# Editing a nanobody against a Jiangella protein

The target is a peptidoglycan binding-like domain-containing protein from Jiangella.

Target sequence: MPEAVVVEVVPYPGPDVFGAGKVNDYVLLIGSALVLRGKKYRDLYKEGPSRSWSSTDQAAVKAFQEDQGWKGADADGIPGKQTWERLGLG

Starting nanobody, numbered sequentially along the chain: QVQLQESGGGLVQAGGSLRLSCTTSGFTSDLDIISWFRQAPGEEREFVGAILVLVGITDYADSVKGRFTISRDNAKNTFYLQMNSLKTEDTAVYYCARRRLSAPVDEYDVWGQGTQVTVSS

In silico complex, binder last:
């Protein structure tokens, strides 16, 4: 096949790939999706999204969760399956 | 390596619609952004919109939001720019370009040759 495998949906990978100390392509993907979801989130990523989880990722995810109407533990800045799906990833 | 080629440009009356195509050749990574840009004579190149290839998430410049839509062919060789409610100020050469997701957000490394869109009043 002349094209690399392309997946239109990326299943939620579970919570273990996110958070302090995590370095992986899922962190890069969620930051990249947030950059495309609007200026509010894009402006938090001043140096662009990264494979390394930082407080920037947590702040952007939390802002997105709050904009979906979620509160407390449901808006803690760690992406769950619903966050993943609402971003258009899963 | 990836090569991009735009097509579908032409002359259209204001209020009309036009669909541009960006045909890819070579391997395309799932970790790519495909974007459309435009440039009118004597002006700087202007961002129009982008698609995150892997999952299809899109973003648009305010000047085209609600009128332009980026999509892709299920065969994954072609990206489209559907342009509706065209205005004379949309007249420009339109380019598609590729940025790798890991690259800085303003660094596009593959560009098409461009296709002319002319919107008459």
């Amino acid at each position: 096949m002349p094209e690399a495998v392309v997946v239109e949906v990326v299943p939620y990978p579970g919570p273990d790939v996110f958070g302090a100390g995590k370095v992986n392509d899922y962190v890069l993907l969620i930051g990249s999706a947030l950059v495309l979801r609007g200026k509010k989130y894009r402006d938090l990523y001043k140096e662009g999204p990264s494979r390394s989880w930082s407080s920037t990722d947590q702040a952007a995810v939390k802002a997105f969760q709050e904009d979906q109407g979620w509160k407390g533990a449901d808006a803690d800045g760690i992406p769950g399956k619903q966050t993943w799906e609402r971003l258009g990833l899963g | 390596q990836v090569q991009l080629q735009e097509s579908g440009g032409g002359l259209v009356q204001a209020g009309g619609s036009l669909r541009l195509s960006c045909t890819t050749s070579g391997f395309t990574s799932d970790l790519d952004i495909i974007s459309w840009f435009r440039q009118a004579p004597g002006e700087e190149r202007e961002f129009v919109g982008a698609i995150l290839v892997l999952v299809g998430i899109t973003d648009y410049a305010d000047s085209v939001k609600g009128r332009f839509t980026i999509s892709r062919d299920n065969a994954k060789n072609t990206f489209y720019l559907q342009m509706n409610s065209l205005k004379t100020e949309d007249t420009a050469v339109y380019y598609c370009a590729r940025r790798r997701l890991s690259a800085p957000v303003d660094e596009y490394d593959v560009w098409g040759q461009g296709t002319q869109v002319t919107v008459s009043s």

Every structure and binding outcome here comes from computation rather than experiment.

## 1. D32->A

The binder's D32, in CDR1, has no consistent contact with the target. Does D32->A reduce predicted binding?

No, it greatly increases it, and this becomes the running best. Alanine makes no consistent contact either, so contacts don't explain the gain. Removing the charge may help the neighboring loops settle.

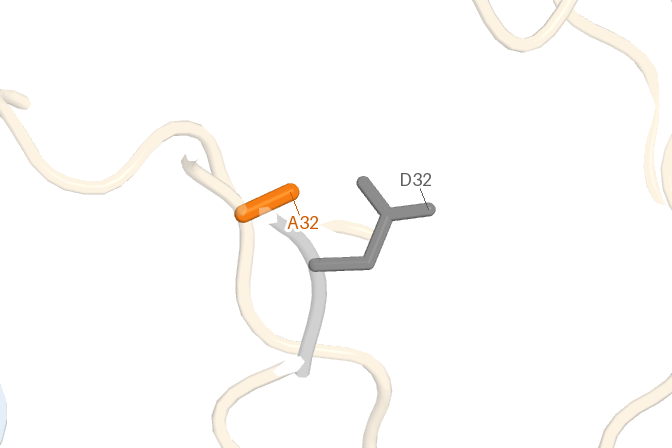
D32->A, with no target residue near enough to draw; close-ups show old side chains in gray, new ones in orange and target residues in blue. Dashes in these pictures mark polar contacts in a single prediction; a bond that most other predictions lack is treated as absent in the text.

## 2. L31->F

Next door, L31 grazes the target's D25. Is modelled binding tighter or looser after L31->F?

Neither, really, so leucine stays. The ring rests against the target's D25 and L28, but this extra contact apparently adds little.

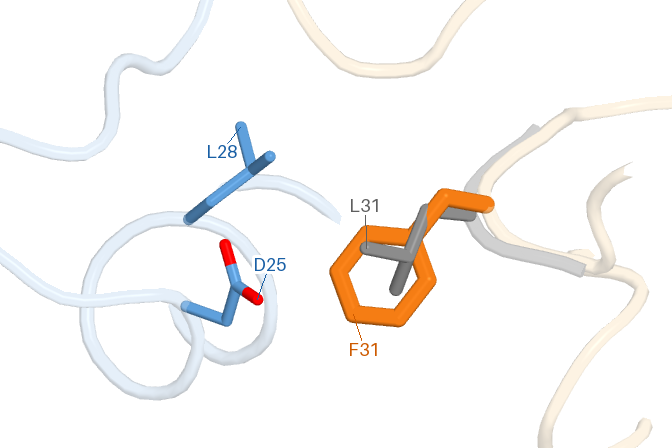
L31->F beside target residues D25 and L28.

## 3. R100->P/L101->A/D106->T

In CDR3, L101 lies against the target's L28 and S32, while R100 and D106 have no regular partners. Does R100->P/L101->A/D106->T give better predicted affinity than the running best has?

Yes, and all three edits carry forward. A101 only brushes the target's L28, S32 and P49, but the binder's P104 now meets target E47, and its V105 meets target R42. The loop may seat better, though no single edit can take the credit.

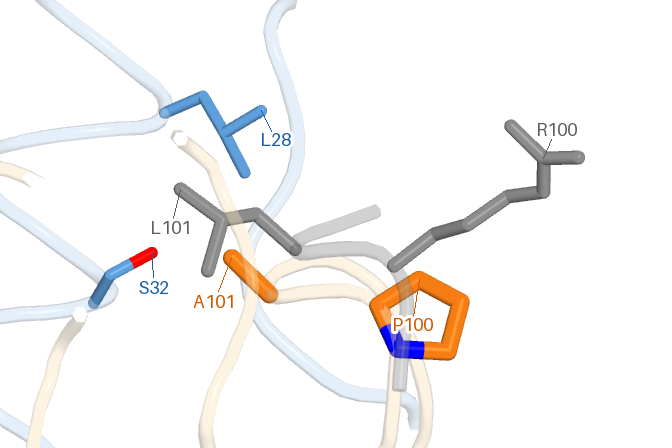
L101->A and R100->P with target residues L28 and S32.

## 4. D59->N

In CDR2, D59 touches the target's L36 and forms a salt bridge with its R42. Does D59->N reduce computed binding?

Yes, sharply, so aspartate stays. Asparagine still touches target L36 and hydrogen-bonds to its backbone, and the binder's I33 reaches that leucine too, but the salt bridge is gone. Since the two side chains are similar in size, the charge is probably what matters.

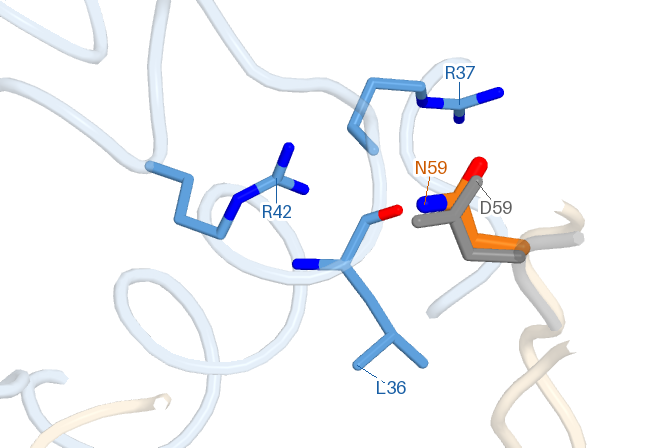
D59->N with target residues L36, R37 and R42.

## 5. P104->T

P104 in CDR3 rests on the target's E47. Is predicted binding tighter or looser after P104->T?

Much looser, and the edit is dropped. The variant has no reliable bound structure to inspect. Proline restricts the backbone, so it may hold the loop in a shape that threonine cannot maintain.

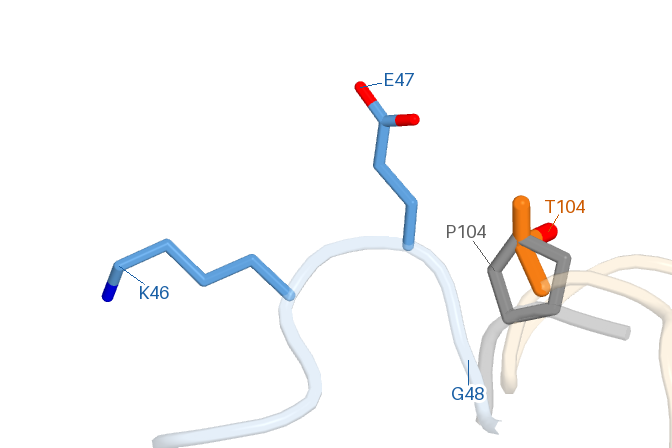
P104->T with target residues K46, E47 and G48.

## 6. V55->K

V55 in CDR2 makes a hydrophobic contact with the target's L89. Does V55->K improve on the running best's predicted affinity?

No, it is far poorer, so valine stays. No convincing placement on the target emerges. A long, charged lysine is probably a poor partner for the leucine that valine covers.

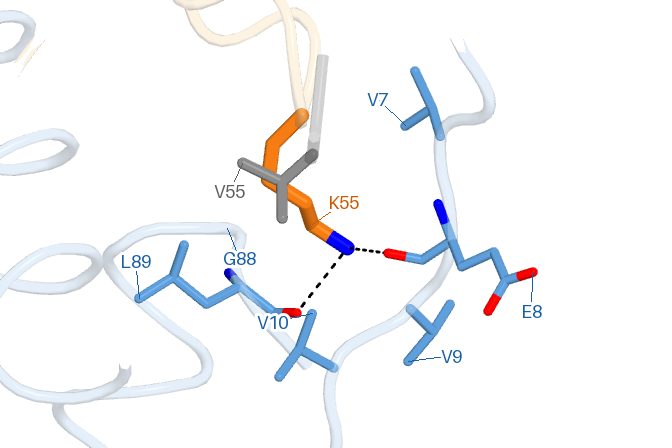
V55->K near target residues V7 to V10, G88 and L89.

## 7. R99->Y

R99 in CDR3 just reaches the target's V35. Does R99->Y reduce modelled binding?

Yes, it does, and arginine remains. Tyrosine and the binder's I33 both settle against target V35, but the nanobody shifts. Its L54 loses packing and a backbone hydrogen bond with target E8, which bonds to the binder's V55 instead, and its I57 leaves target A33. The local gain seems to cost CDR2 its fit.

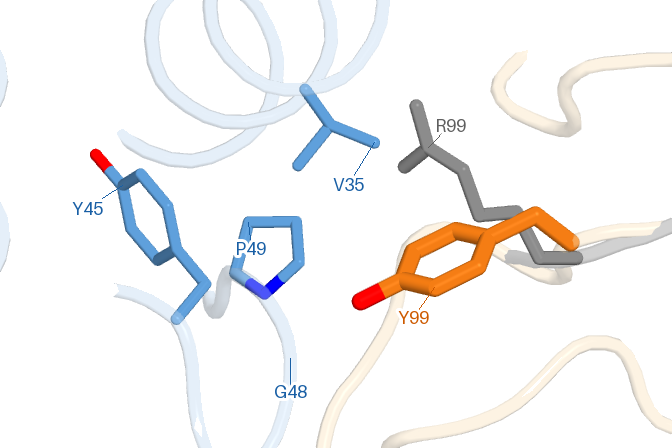
R99->Y in superimposed designs, with target residues V35, Y45, G48 and P49.

## 8. G56->I/S102->A/A103->Y

G56 in CDR2 grazes the target's V7. In CDR3, S102 and A103 skim the target's E47–P49 loop, with S102 also near target L28. Is computed binding tighter or looser after G56->I/S102->A/A103->Y?

Looser, so none is kept. The new residues make only light contacts. The binder's A101 moves onto target L28, but its L54 again loses both packing and the backbone bond with target E8. That loss may matter, though the three edits' effects cannot be separated.

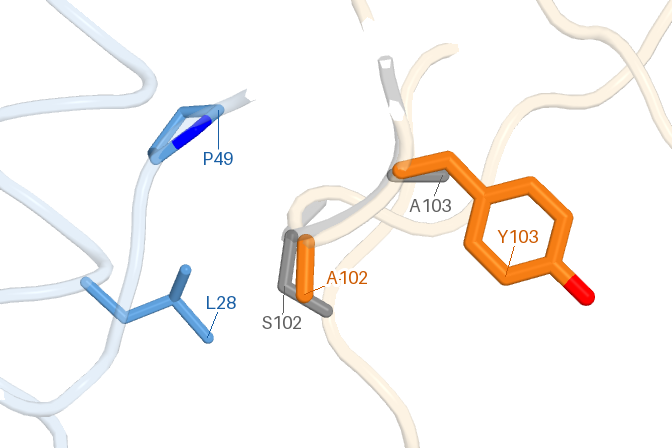
S102->A and A103->Y with target residues L28 and P49.

## 9. A101->W

The binder's A101 lightly touches the target's L28, S32 and P49. Does A101->W give better predicted affinity than the running best has?

No, far poorer, and alanine stays. The modelled complex is too uncertain to yield contacts. Leucine fits here in the starting design, but tryptophan's rigid double ring probably needs more room than the target helix allows.

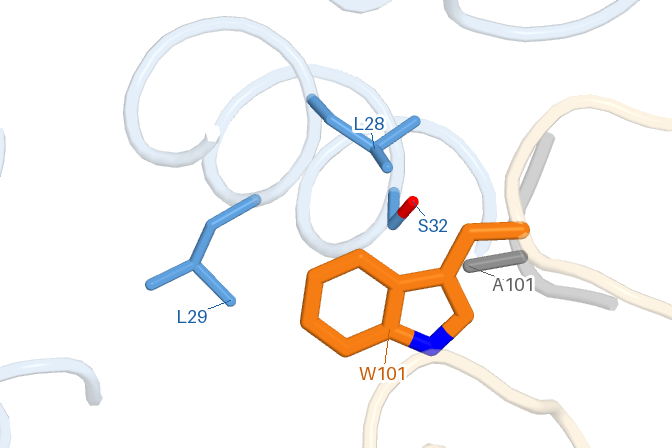
A101->W with target residues L28, L29 and S32.

## 10. P104->H

The binder's P104 still sits against target E47. Does P104->H reduce predicted binding?

Yes, though less severely than threonine does, and proline stays. Histidine keeps the contact and adds a hydrogen bond to the backbone of target K46. With both replacements falling short, proline's value probably lies in shaping the loop.

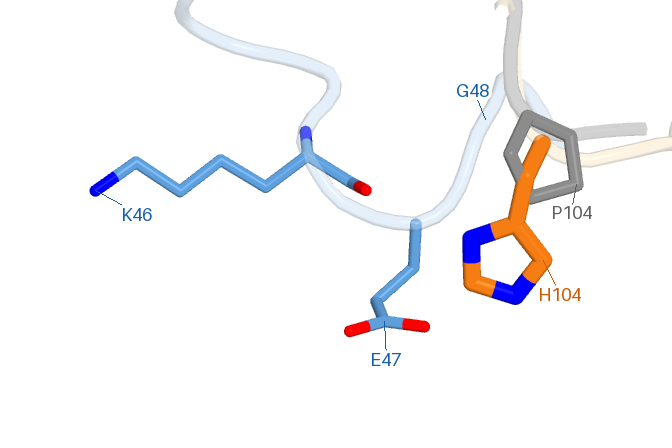
P104->H with target residues K46, E47 and G48.

## 11. I57->G

I57 in CDR2 nestles among the target's A33, L36, G88 and L89. Should we expect tighter or looser binding after I57->G?

Far looser in the prediction, so isoleucine stays. The variant finds no dependable bound position. Glycine has no side chain to fill this hydrophobic patch, and may also make the loop too flexible.

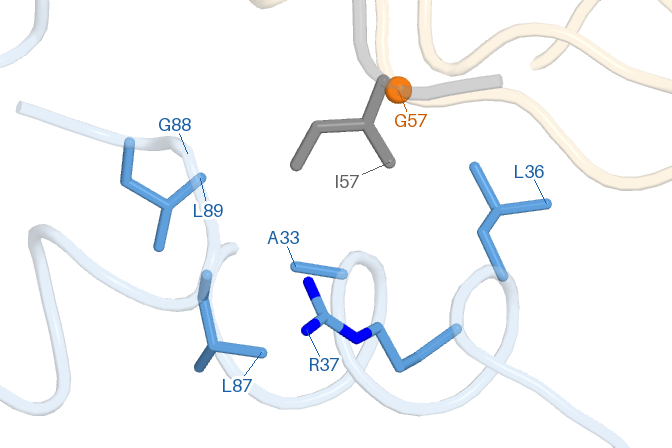
I57->G with target residues A33, L36, R37 and L87 to L89.

## 12. A50->K

At the start of CDR2, A50 makes glancing contact with the target's L36. Does A50->K improve on the running best's computed affinity?

No, it is far poorer, and the edit is discarded. Without a trustworthy bound structure, a plausible explanation is that lysine crowds target L36 and brings positive charge near target R42.

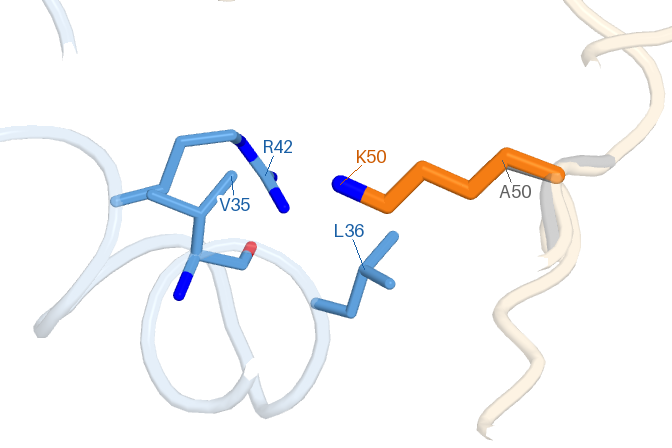
A50->K overlaid on the earlier design, with target residues V35, L36 and R42.

## 13. A101->R

Back in CDR3, A101 sits at the edge of contact with target L28, S32 and P49. Does A101->R reduce modelled binding?

Yes, greatly, so alanine stays again. Arginine forms a salt bridge with target D25 but also approaches the positive target R51. The nanobody shifts, gaining contacts with target P49 and S50 while its V105 comes off target V35 and R42. As with tryptophan, size is a likely problem, and repulsion may add to it.

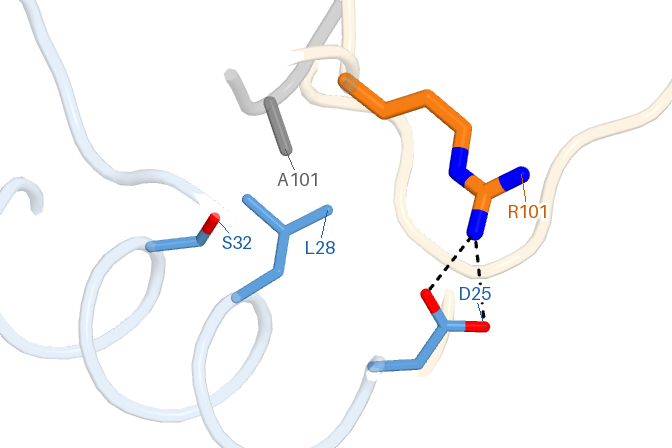
A101->R with target residues D25, L28 and S32.

## 14. A103->G

The binder's A103 skims the target's E47, G48 and P49. Is predicted binding tighter or looser after A103->G?

Tighter, and this becomes the running best. Glycine forms a backbone-to-backbone hydrogen bond with target P49. The binder's A101 closes onto target L28, although its P104 leaves target E47. Losing the methyl group probably gives the backbone the room and freedom to make the new bond.

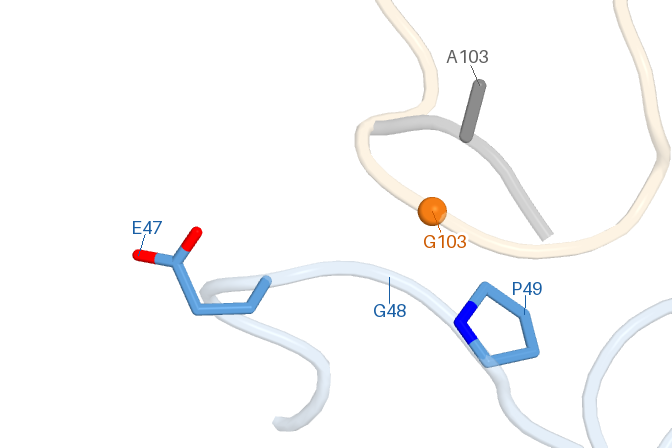
A103->G with target residues E47, G48 and P49.

## 15. T106->D

T106 in CDR3 has no lasting target contact. Does T106->D, which restores the starting residue, give better predicted affinity than the running best has?

No, about equal, so threonine stays. Aspartate also finds no partner. Elsewhere, the binder's S71 meets target V5, and its D73 nears the similarly charged target E3. The tie suggests that trial 3's gain owes more to the edits at 100 and 101.

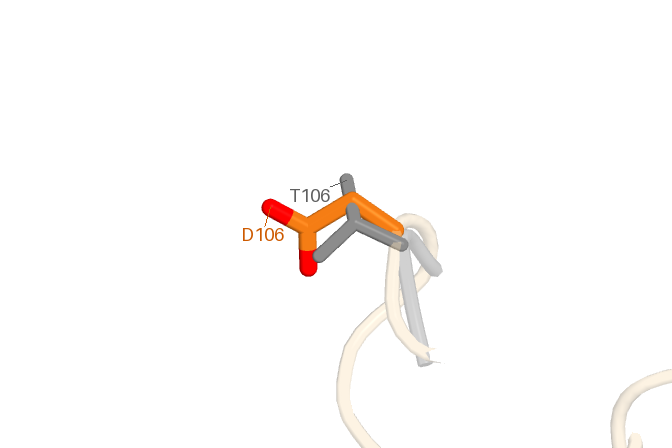
T106->D, with no target residue near enough to draw.

## 16. L31->N/S102->K/V105->I

In the running best, L31 rests on target D25, S102 on target L28, and V105 on target V35 and R42. Does L31->N/S102->K/V105->I reduce computed binding?

Yes, by a wide margin, and all three are dropped. K102 and I105 keep their predecessors' partners, but N31 gives up target D25 and only grazes target L28. The binder's A101 also loses its hold on that leucine, despite new contacts elsewhere with target L29 and E3. Poorer packing along this helix may contribute, but no one edit can be blamed.

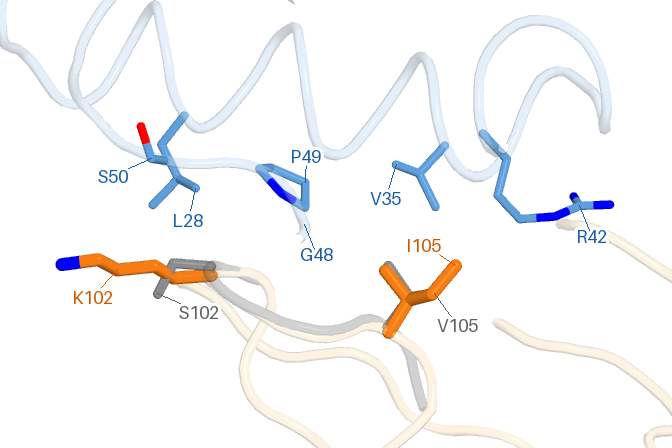
V105->I and S102->K with target residues L28, V35, R42 and G48 to S50.

## 17. I33->F/I51->L/R99->S

I33, I51 and R99, one from each CDR, all brush the target's L36, and R99 also grazes target V35. Is predicted binding tighter or looser after I33->F/I51->L/R99->S?

Looser, so the running best stands. F33 presses against target S32, V35 and L36, L51 keeps its light touch, and S99 falls out of contact. CDR3 also gains a hydrogen bond to target P49 and packing on target E47. These contacts don't explain the decline, although both trials that replace R99 fare worse.

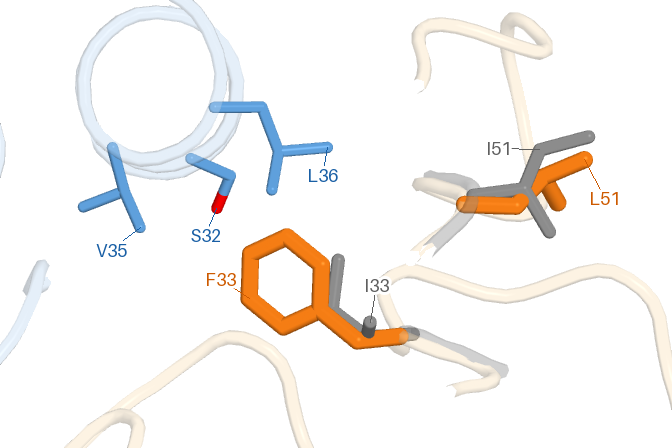
I33->F and I51->L with target residues S32, V35 and L36.

## What this target wants

The best design overall comes from trial 14. It carries D32->A/R100->P/L101->A/A103->G/D106->T and is predicted to bind far better than the start.

Final sequence: QVQLQESGGGLVQAGGSLRLSCTTSGFTSDLAIISWFRQAPGEEREFVGAILVLVGITDYADSVKGRFTISRDNAKNTFYLQMNSLKTEDTAVYYCARRPASGPVTEYDVWGQGTQVTVSS

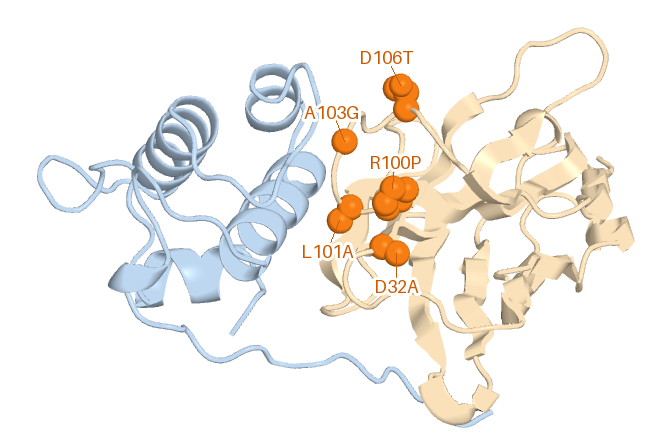
The final complex, with the target in pale blue, the binder in pale orange and side chains that differ from the start as orange spheres.

The predictions favor a hydrophobic CDR2 with an acidic anchor. The binder's I57 fills the patch around target A33, L36 and L89, its V55 also covers L89, and its D59 pairs with target R42. The binder's L52 and L54, never edited, add packing, with L54 also bonding to the backbone of target E8.

In CDR3, they favor small residues near the target: alanine at 101 against target L28, and glycine at 103 bonding to target P49. Proline is preferred at 104, while the binder's V105 covers target V35 and R42. In CDR1, alanine at 32 is much preferred to aspartate, despite making no consistent contact.

The predictions argue against lysine at binder positions 50 or 55, very large residues at 101, stripping the side chain from 57 and neutralizing 59. Extra contacts alone are a poor guide, since several variants gain them and still fare worse.